# Reshaping a minibinder's interface with a C_GCAxxG_C_C family protein

The surface covered by this 94-residue minibinder was a patchwork of helices and loops on a C_GCAxxG_C_C family protein from Bacillota, mixing charged side chains, exposed backbone and nonpolar spots. All structures and binding outcomes here were computed, not measured.

Target sequence: MTTRERCESAIRYRKNGANCAQSLLAAFADVMGITEAQAMAMGAGLGGGVRSGNICGAVNAPVMILGCACPEMAGSKAKAAEITKEFQRRFTERFRHLNCRELLAEKELQPTDTALELAVGDHCGLLIVSAAEILCGMIGEK

Starting binder: SLVEKYDEYLQYKMDKVQDAIDGLKNADGKNKKKAKYDLQAAVDSLEILYEIFENEVEYKELNGEKLSKKDKKLRKEIKKRFKKKAKAGKKALQ

A model of the two together, with the target as the first chain:
Amino acid sequence: MTTRERCESAIRYRKNGANCAQSLLAAFADVMGITEAQAMAMGAGLGGGVRSGNICGAVNAPVMILGCACPEMAGSKAKAAEITKEFQRRFTERFRHLNCRELLAEKELQPTDTALELAVGDHCGLLIVSAAEILCGMIGEK
Amino acid sequence: SLVEKYDEYLQYKMDKVQDAIDGLKNADGKNKKKAKYDLQAAVDSLEILYEIFENEVEYKELNGEKLSKKDKKLRKEIKKRFKKKAKAGKKALQ
């Protein structure tokens, strides 16, 4: 799938009531080798930074997806740390925070071109689109 | 303080819900679908941030940190404003 198709899929789940984590897990369920139902179940408790304002679902879900897409992650603590830190670096380069409490409190987030094309301007939607873009870049999807 | 910080954050989110209510009221045709999405997203964001606020206060209390008398009153006022605005947003979506 293309990056645009992943973003569209994640936003479709979001519009149907999914949280950030559910939206991303469902949009990448094939990469994870899981069903849509399993993706929704796995992500259900991850909203709102695990309901505590901590690590955002738009960070947690991509890290889980990377673990499935990058076989070297599962077999090496060093590679797992490296790949996870690289996702965090790209995410914080754009958003400056990993935690849901700071991300939701930000008064203005800038949409990417893809977010504009999809008419997405809300905080969670912008986080989802950017997370999907970063994730696709790291797993080699176009 | 924590409560005062969240008062500012939550008021901003409540204002965004009101803006989205007004946007839906004024939308027509094609724009109405986007206006509904924007309102739903604003309500969701407000509700999530309110839940986070209450969880942080509860966590501080469990760790032995008491709210000042001023902050206890402000927390109650935040709850009232939140409930009113969230209800208004949900009603407008119907």

The binder's first helix lay along target Leu104, Ala105 and Lys107, while its second ran from target Asp122 and Arg14 to Arg51 and Arg101. Each mutant was built on the best design so far, the incumbent, and compared with it.

## Around target Arg14 and Arg51

The prediction for Ile48→Asp + Asn55→Asp + Tyr59→Thr was that binding went sharply up. On the second helix, position 48 traded nonpolar contact with target Leu104 for a salt bridge to target Arg14, despite the like charge of target Asp122 nearby. Asp55 paired with target Arg51, whose backbone now hydrogen-bonded to Thr59 instead of Asn55. Matching acids to arginines plausibly helped, though the binder also shifted and no swap was isolated. This mutant became the incumbent.

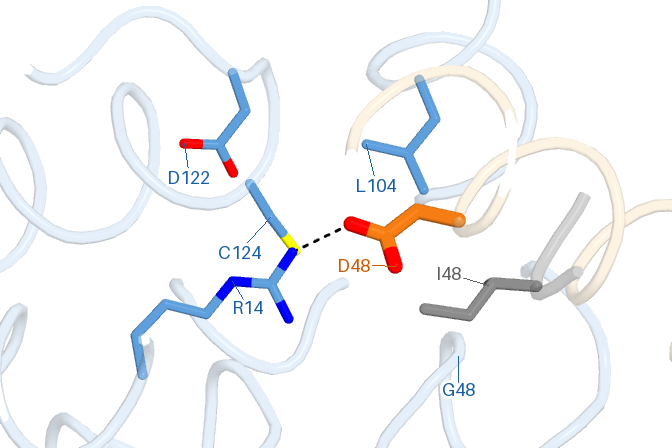
Ile48→Asp near target Arg14, Leu104 and Asp122, with the old side chain gray, the new one orange and target residues blue. Throughout, dashed lines are the polar contacts of just the one model drawn; some don't hold up in repeat predictions, and the text doesn't count them.

By the model's reckoning, Tyr9→Gln + Tyr12→Phe + Asp55→Gln made a far weaker binder than the incumbent. Positions 9 and 12 kept their partners, but Gln55 rested against target Ser52 instead of pairing with Arg51. The lost charge may have mattered, as may a shift that cost binder Lys13 some hydrogen bonds.

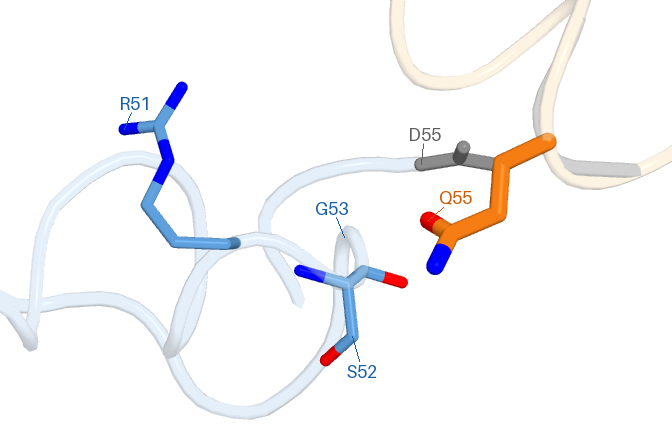
Asp55→Gln beside target Arg51 and Ser52, with the old binder laid onto the new pose.

What Asp48→Met produced was much weaker predicted binding. Methionine touched target Gly48 and Leu104 but gave up the Arg14 salt bridge, and the binder moved. This lone swap suggested that charge was worth more here than nonpolar bulk, and Asp48 stayed.

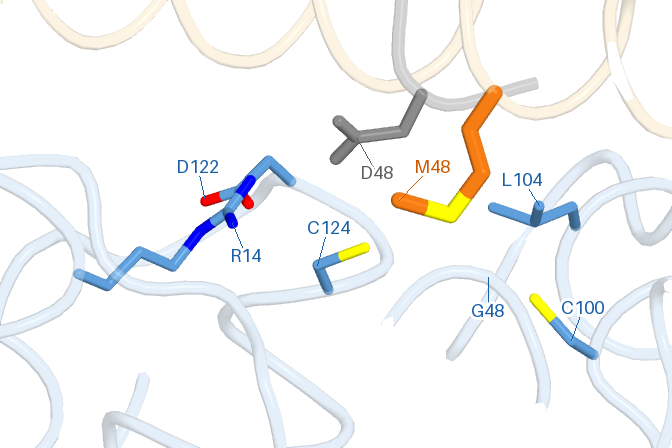
Asp48→Met among target Arg14, Gly48 and Leu104.

## The target stretch from Arg101 to Lys107

Introducing Tyr12→Glu + Asp55→Ser + Glu56→Lys greatly lowered modelled binding. The complex could not be placed reliably, so the new contacts were unknown. The replaced acids had paired with target Arg51 and Arg101, and a lysine facing the latter would probably be repelled.

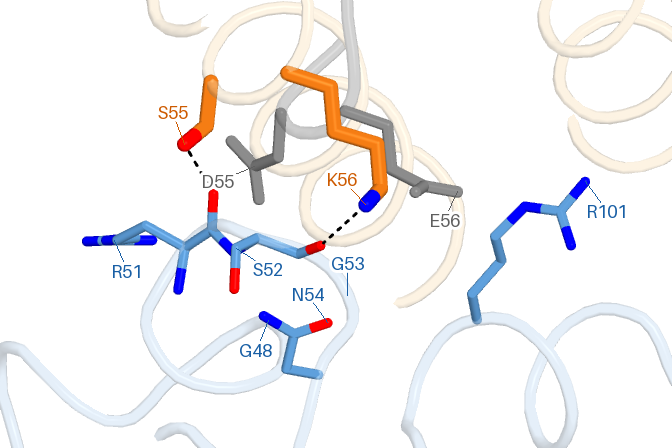
Glu56→Lys and Asp55→Ser near target Arg51 and Arg101.

The Tyr12→Phe + Lys13→Leu + Asp44→Asn mutant was expected to bind far more weakly than the incumbent. On the first helix, Lys13 had hydrogen-bonded to target His123 and the backbone of Leu104 and Glu106. Leucine, whose side chain cannot donate such bonds, only grazed the target. Phe12 and Asn44 stayed in contact, making position 13 the likeliest cause.

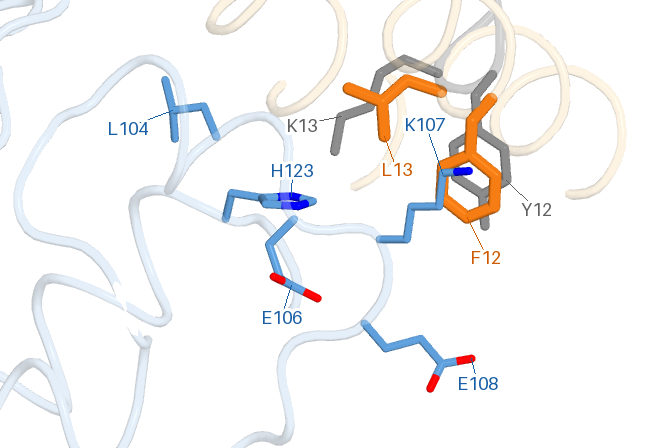
Lys13→Leu and Tyr12→Phe beside target Leu104, Glu106, Lys107 and His123.

Glu56→Ala seemed, in the prediction, to hurt binding badly. Glutamate had lain against target Arg101 and formed a salt bridge with it, whereas alanine merely brushed target Ser52. A new hydrogen bond from binder Tyr6 to the Arg101 backbone apparently could not compensate.

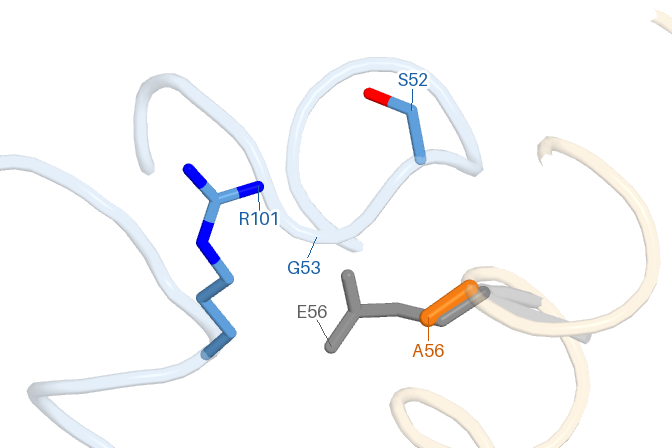
Glu56→Ala with target Ser52, Gly53 and Arg101.

## Beside target His123

For Lys13→Trp + Ser45→Ala + Asp48→Asn, the computed call was that binding fell steeply. No trustworthy arrangement emerged to explain it. In the incumbent, Lys13 and Ser45 had hydrogen-bonded to target His123 and Asp48 had paired with target Arg14, so the swaps disturbed several polar links at once.

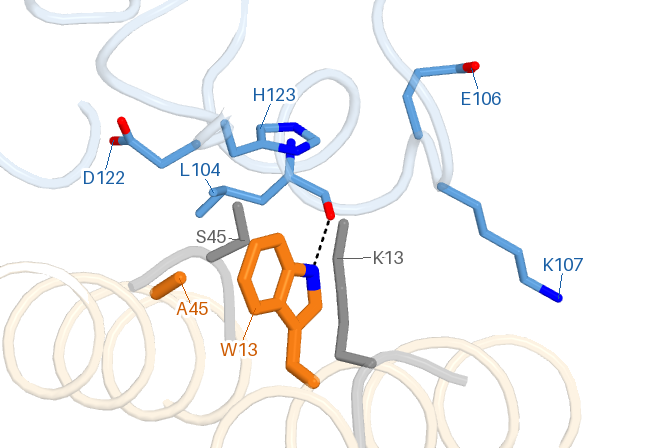
Lys13→Trp and Ser45→Ala near target Leu104, Glu106 and His123.

The model rated Ser45→Asn a stronger binder than the incumbent. Like serine, asparagine hydrogen-bonded to the side chain and backbone of target His123, but it also nestled against that residue and Asp122. The larger amide probably filled the space better. Although binder Lys16 lost its salt bridge to target Glu108, the swap was carried forward.

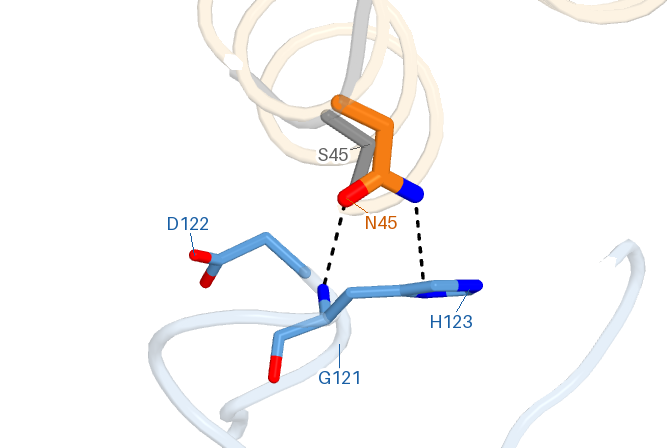
Ser45→Asn beside target Gly121, Asp122 and His123.

## Around target Cys100 and Asp122

Ile52→Val produced essentially unaltered binding in the model. Isoleucine had sat against target Gly48, Gly53, Cys100, Arg101 and Leu104, which the shorter valine only skimmed. A snug fit there seemed dispensable, but the incumbent stayed.

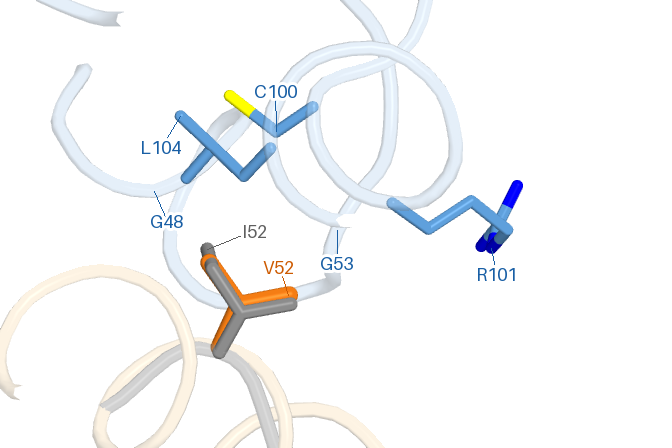
Ile52→Val among target Gly48, Gly53, Cys100, Arg101 and Leu104.

Introducing Lys13→Tyr + Glu51→Ser + Glu56→Asp was predicted to lower binding greatly, and left the binder's placement uncertain. The swaps removed the lysine's amine and the acid paired with target Arg51, and shortened the acid reaching target Arg101. Any of these could have contributed.

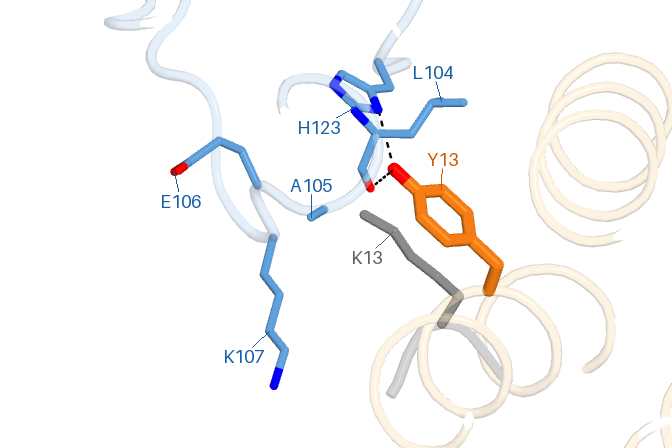
Lys13→Tyr near target Leu104, Glu106 and His123.

The Ala41→Asn + Asp44→Glu + Leu49→Ile mutant was expected to bind about as tightly as the incumbent. Asn41 added a hydrogen bond to the backbone of target Asp122, Glu44 kept a negative charge near that same acid, and Ile49 still met target Leu104 and Ala105. The chemistry had changed little, and none of the swaps was kept.

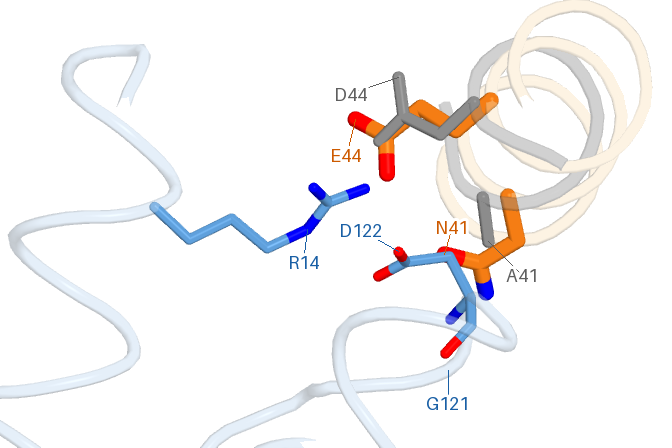
Ala41→Asn and Asp44→Glu near target Arg14, Gly121 and Asp122.

Asp7→Asn seemed not to matter for predicted binding. Neither side chain at this first-helix position made lasting contact with the target, and Asp7 remained.

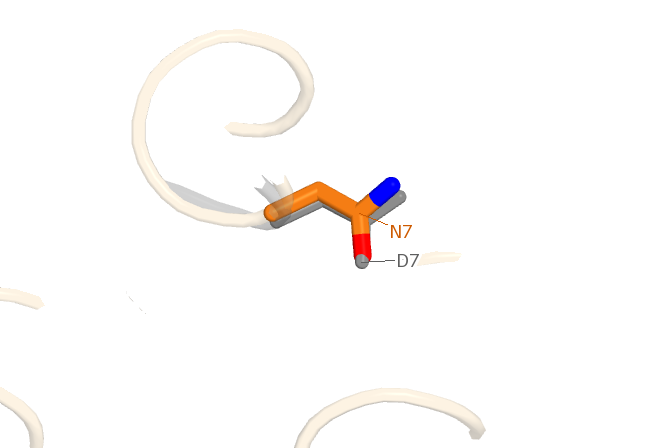
Asp7→Asn, with no target residue close enough to draw.

The call for Lys5→Glu + Ala41→Ile + Ile52→Val was that computed binding went up. Lys5 had lacked a steady partner, whereas Glu5 formed a salt bridge with target Arg101. Ile41 brought more bulk to alanine's place against target Gly121 and Asp122, and Val52 kept close contact only with target Cys100. Since valine alone had been neutral, the other swaps were likelier contributors. All three entered the new incumbent.

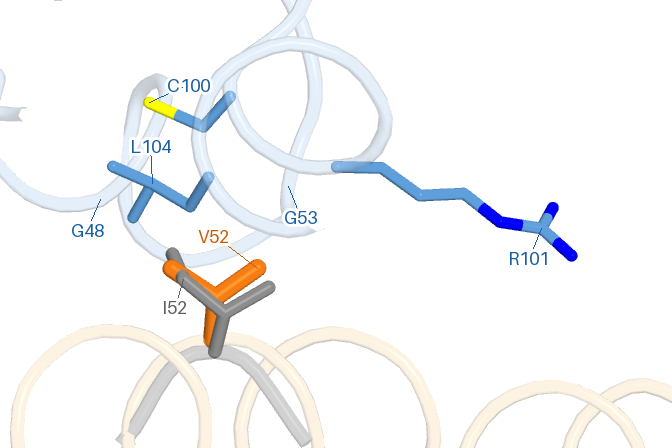
Ile52→Val beside target Cys100, Arg101 and Leu104.

## The target loops around Glu106 and Gly121

As the model reckoned it, Tyr9→Phe + Tyr12→Arg + Lys13→Leu gave a weaker binder than the incumbent. Phe9 still touched target Ala105, and Arg12 gained a hydrogen bond to that residue's backbone. Leu13, however, lost lysine's bonds to the backbone of target Leu104 and Glu106, again suggesting that the amine mattered.

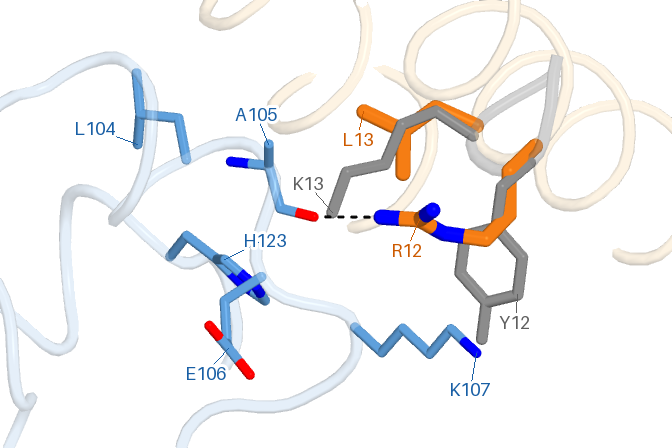
Lys13→Leu and Tyr12→Arg along target Leu104, Ala105, Glu106 and Lys107.

What Asn45→Ala produced was far weaker modelled binding. Asparagine's packing against target Asp122 and His123 vanished, along with its hydrogen bonds to the histidine. A methyl group was presumably too short and too nonpolar to substitute.

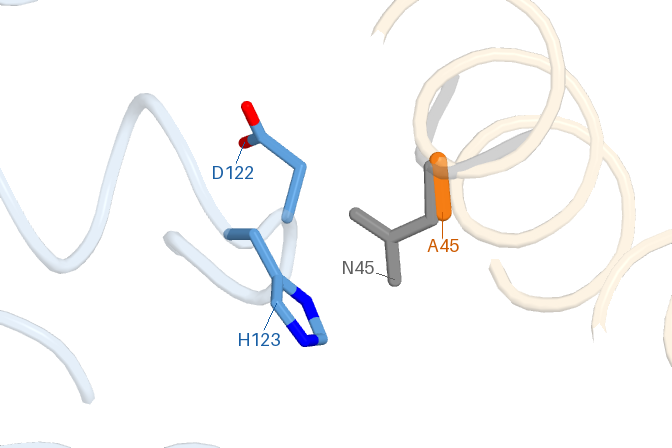
Asn45→Ala beside target Asp122 and His123.

Introducing Tyr37→Trp + Val52→Phe + Glu56→Gln sharply lowered predicted binding. Trp37 lay against the target loop but lost tyrosine's hydrogen bonds to the backbone of Ala119 and Gly121. Gln56 exchanged the salt bridge with target Arg101 for backbone bonds to target Arg51 and Gly53. Phe52 touched more of the target than valine had, yet broader contact apparently did not offset the losses.

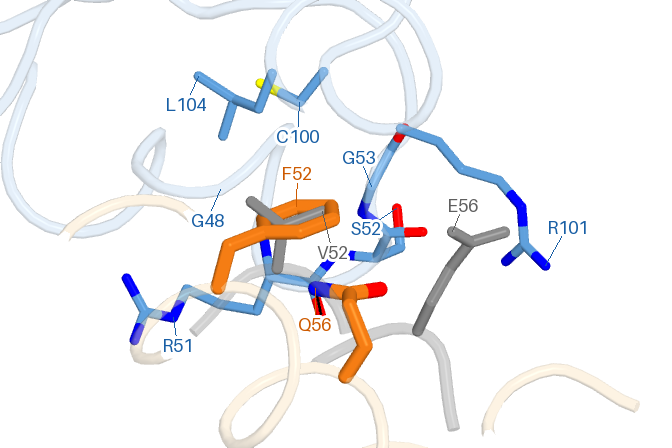
Val52→Phe and Glu56→Gln among target Arg51, Gly53, Cys100 and Arg101.

The Tyr12→Gln + Tyr37→Phe + Asn45→His mutant was expected to bind much more weakly than the incumbent. Gln12 scarcely reached target Lys107, and Phe37, lacking a hydroxyl, lost tyrosine's backbone bonds. His45 still touched target His123 but hydrogen-bonded to the backbone of target Leu104 instead. The individual effects could not be separated.

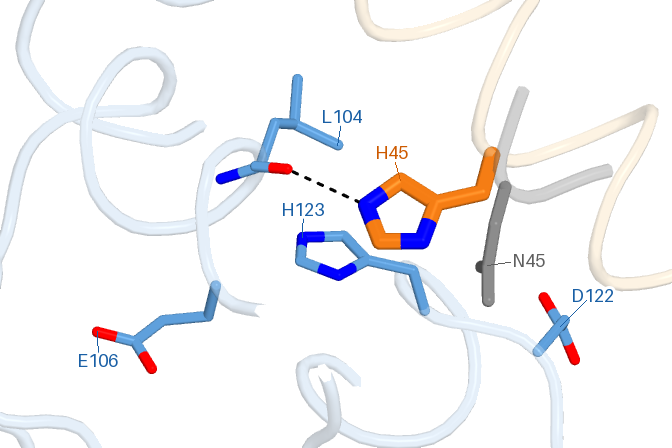
Asn45→His near target Leu104, Asp122 and His123.

## The whole interface

The best design carried Lys5→Glu + Ala41→Ile + Ser45→Asn + Ile48→Asp + Ile52→Val + Asn55→Asp + Tyr59→Thr. It was predicted to bind far better than the start, with a confidently modelled interface.

Final binder: SLVEEYDEYLQYKMDKVQDAIDGLKNADGKNKKKAKYDLQIAVDNLEDLYEVFEDEVETKELNGEKLSKKDKKLRKEIKKRFKKKAKAGKKALQ

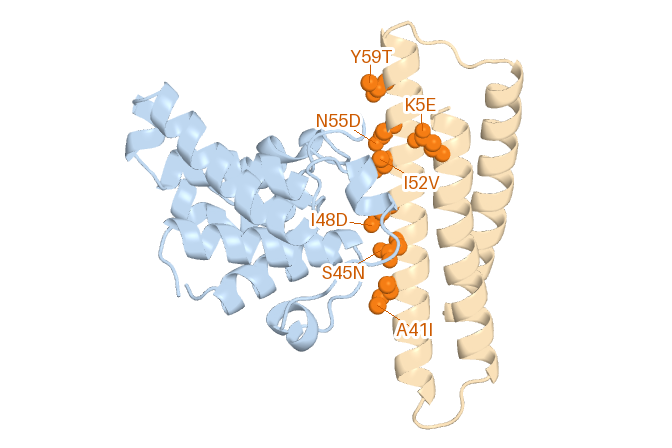
The final complex, with the target pale blue, the binder pale orange and side chains that differ from the start as orange spheres.

The predictions favored binder acids facing the target's arginines: Asp48 at Arg14, Glu51 and Asp55 at Arg51, and Glu56 and Glu5 at Arg101. They also favored hydrogen-bonding side chains, with Asn45 at target His123, Lys13 at the backbone of target Leu104 and Glu106, and Tyr37 at that of target Ala119 and Gly121. Single swaps supported Asn45, Asp48 and Glu56 directly, while the rest drew on combined changes.

Binder positions 41, 49 and 52 tolerated modest changes in size or shape, and ended up aliphatic. The swaps to avoid, by these predictions, were those that removed a paired acid, replaced Lys13, or gave up the hydrogen bonds of Tyr37 or Asn45, even when a bulkier residue offered more contact.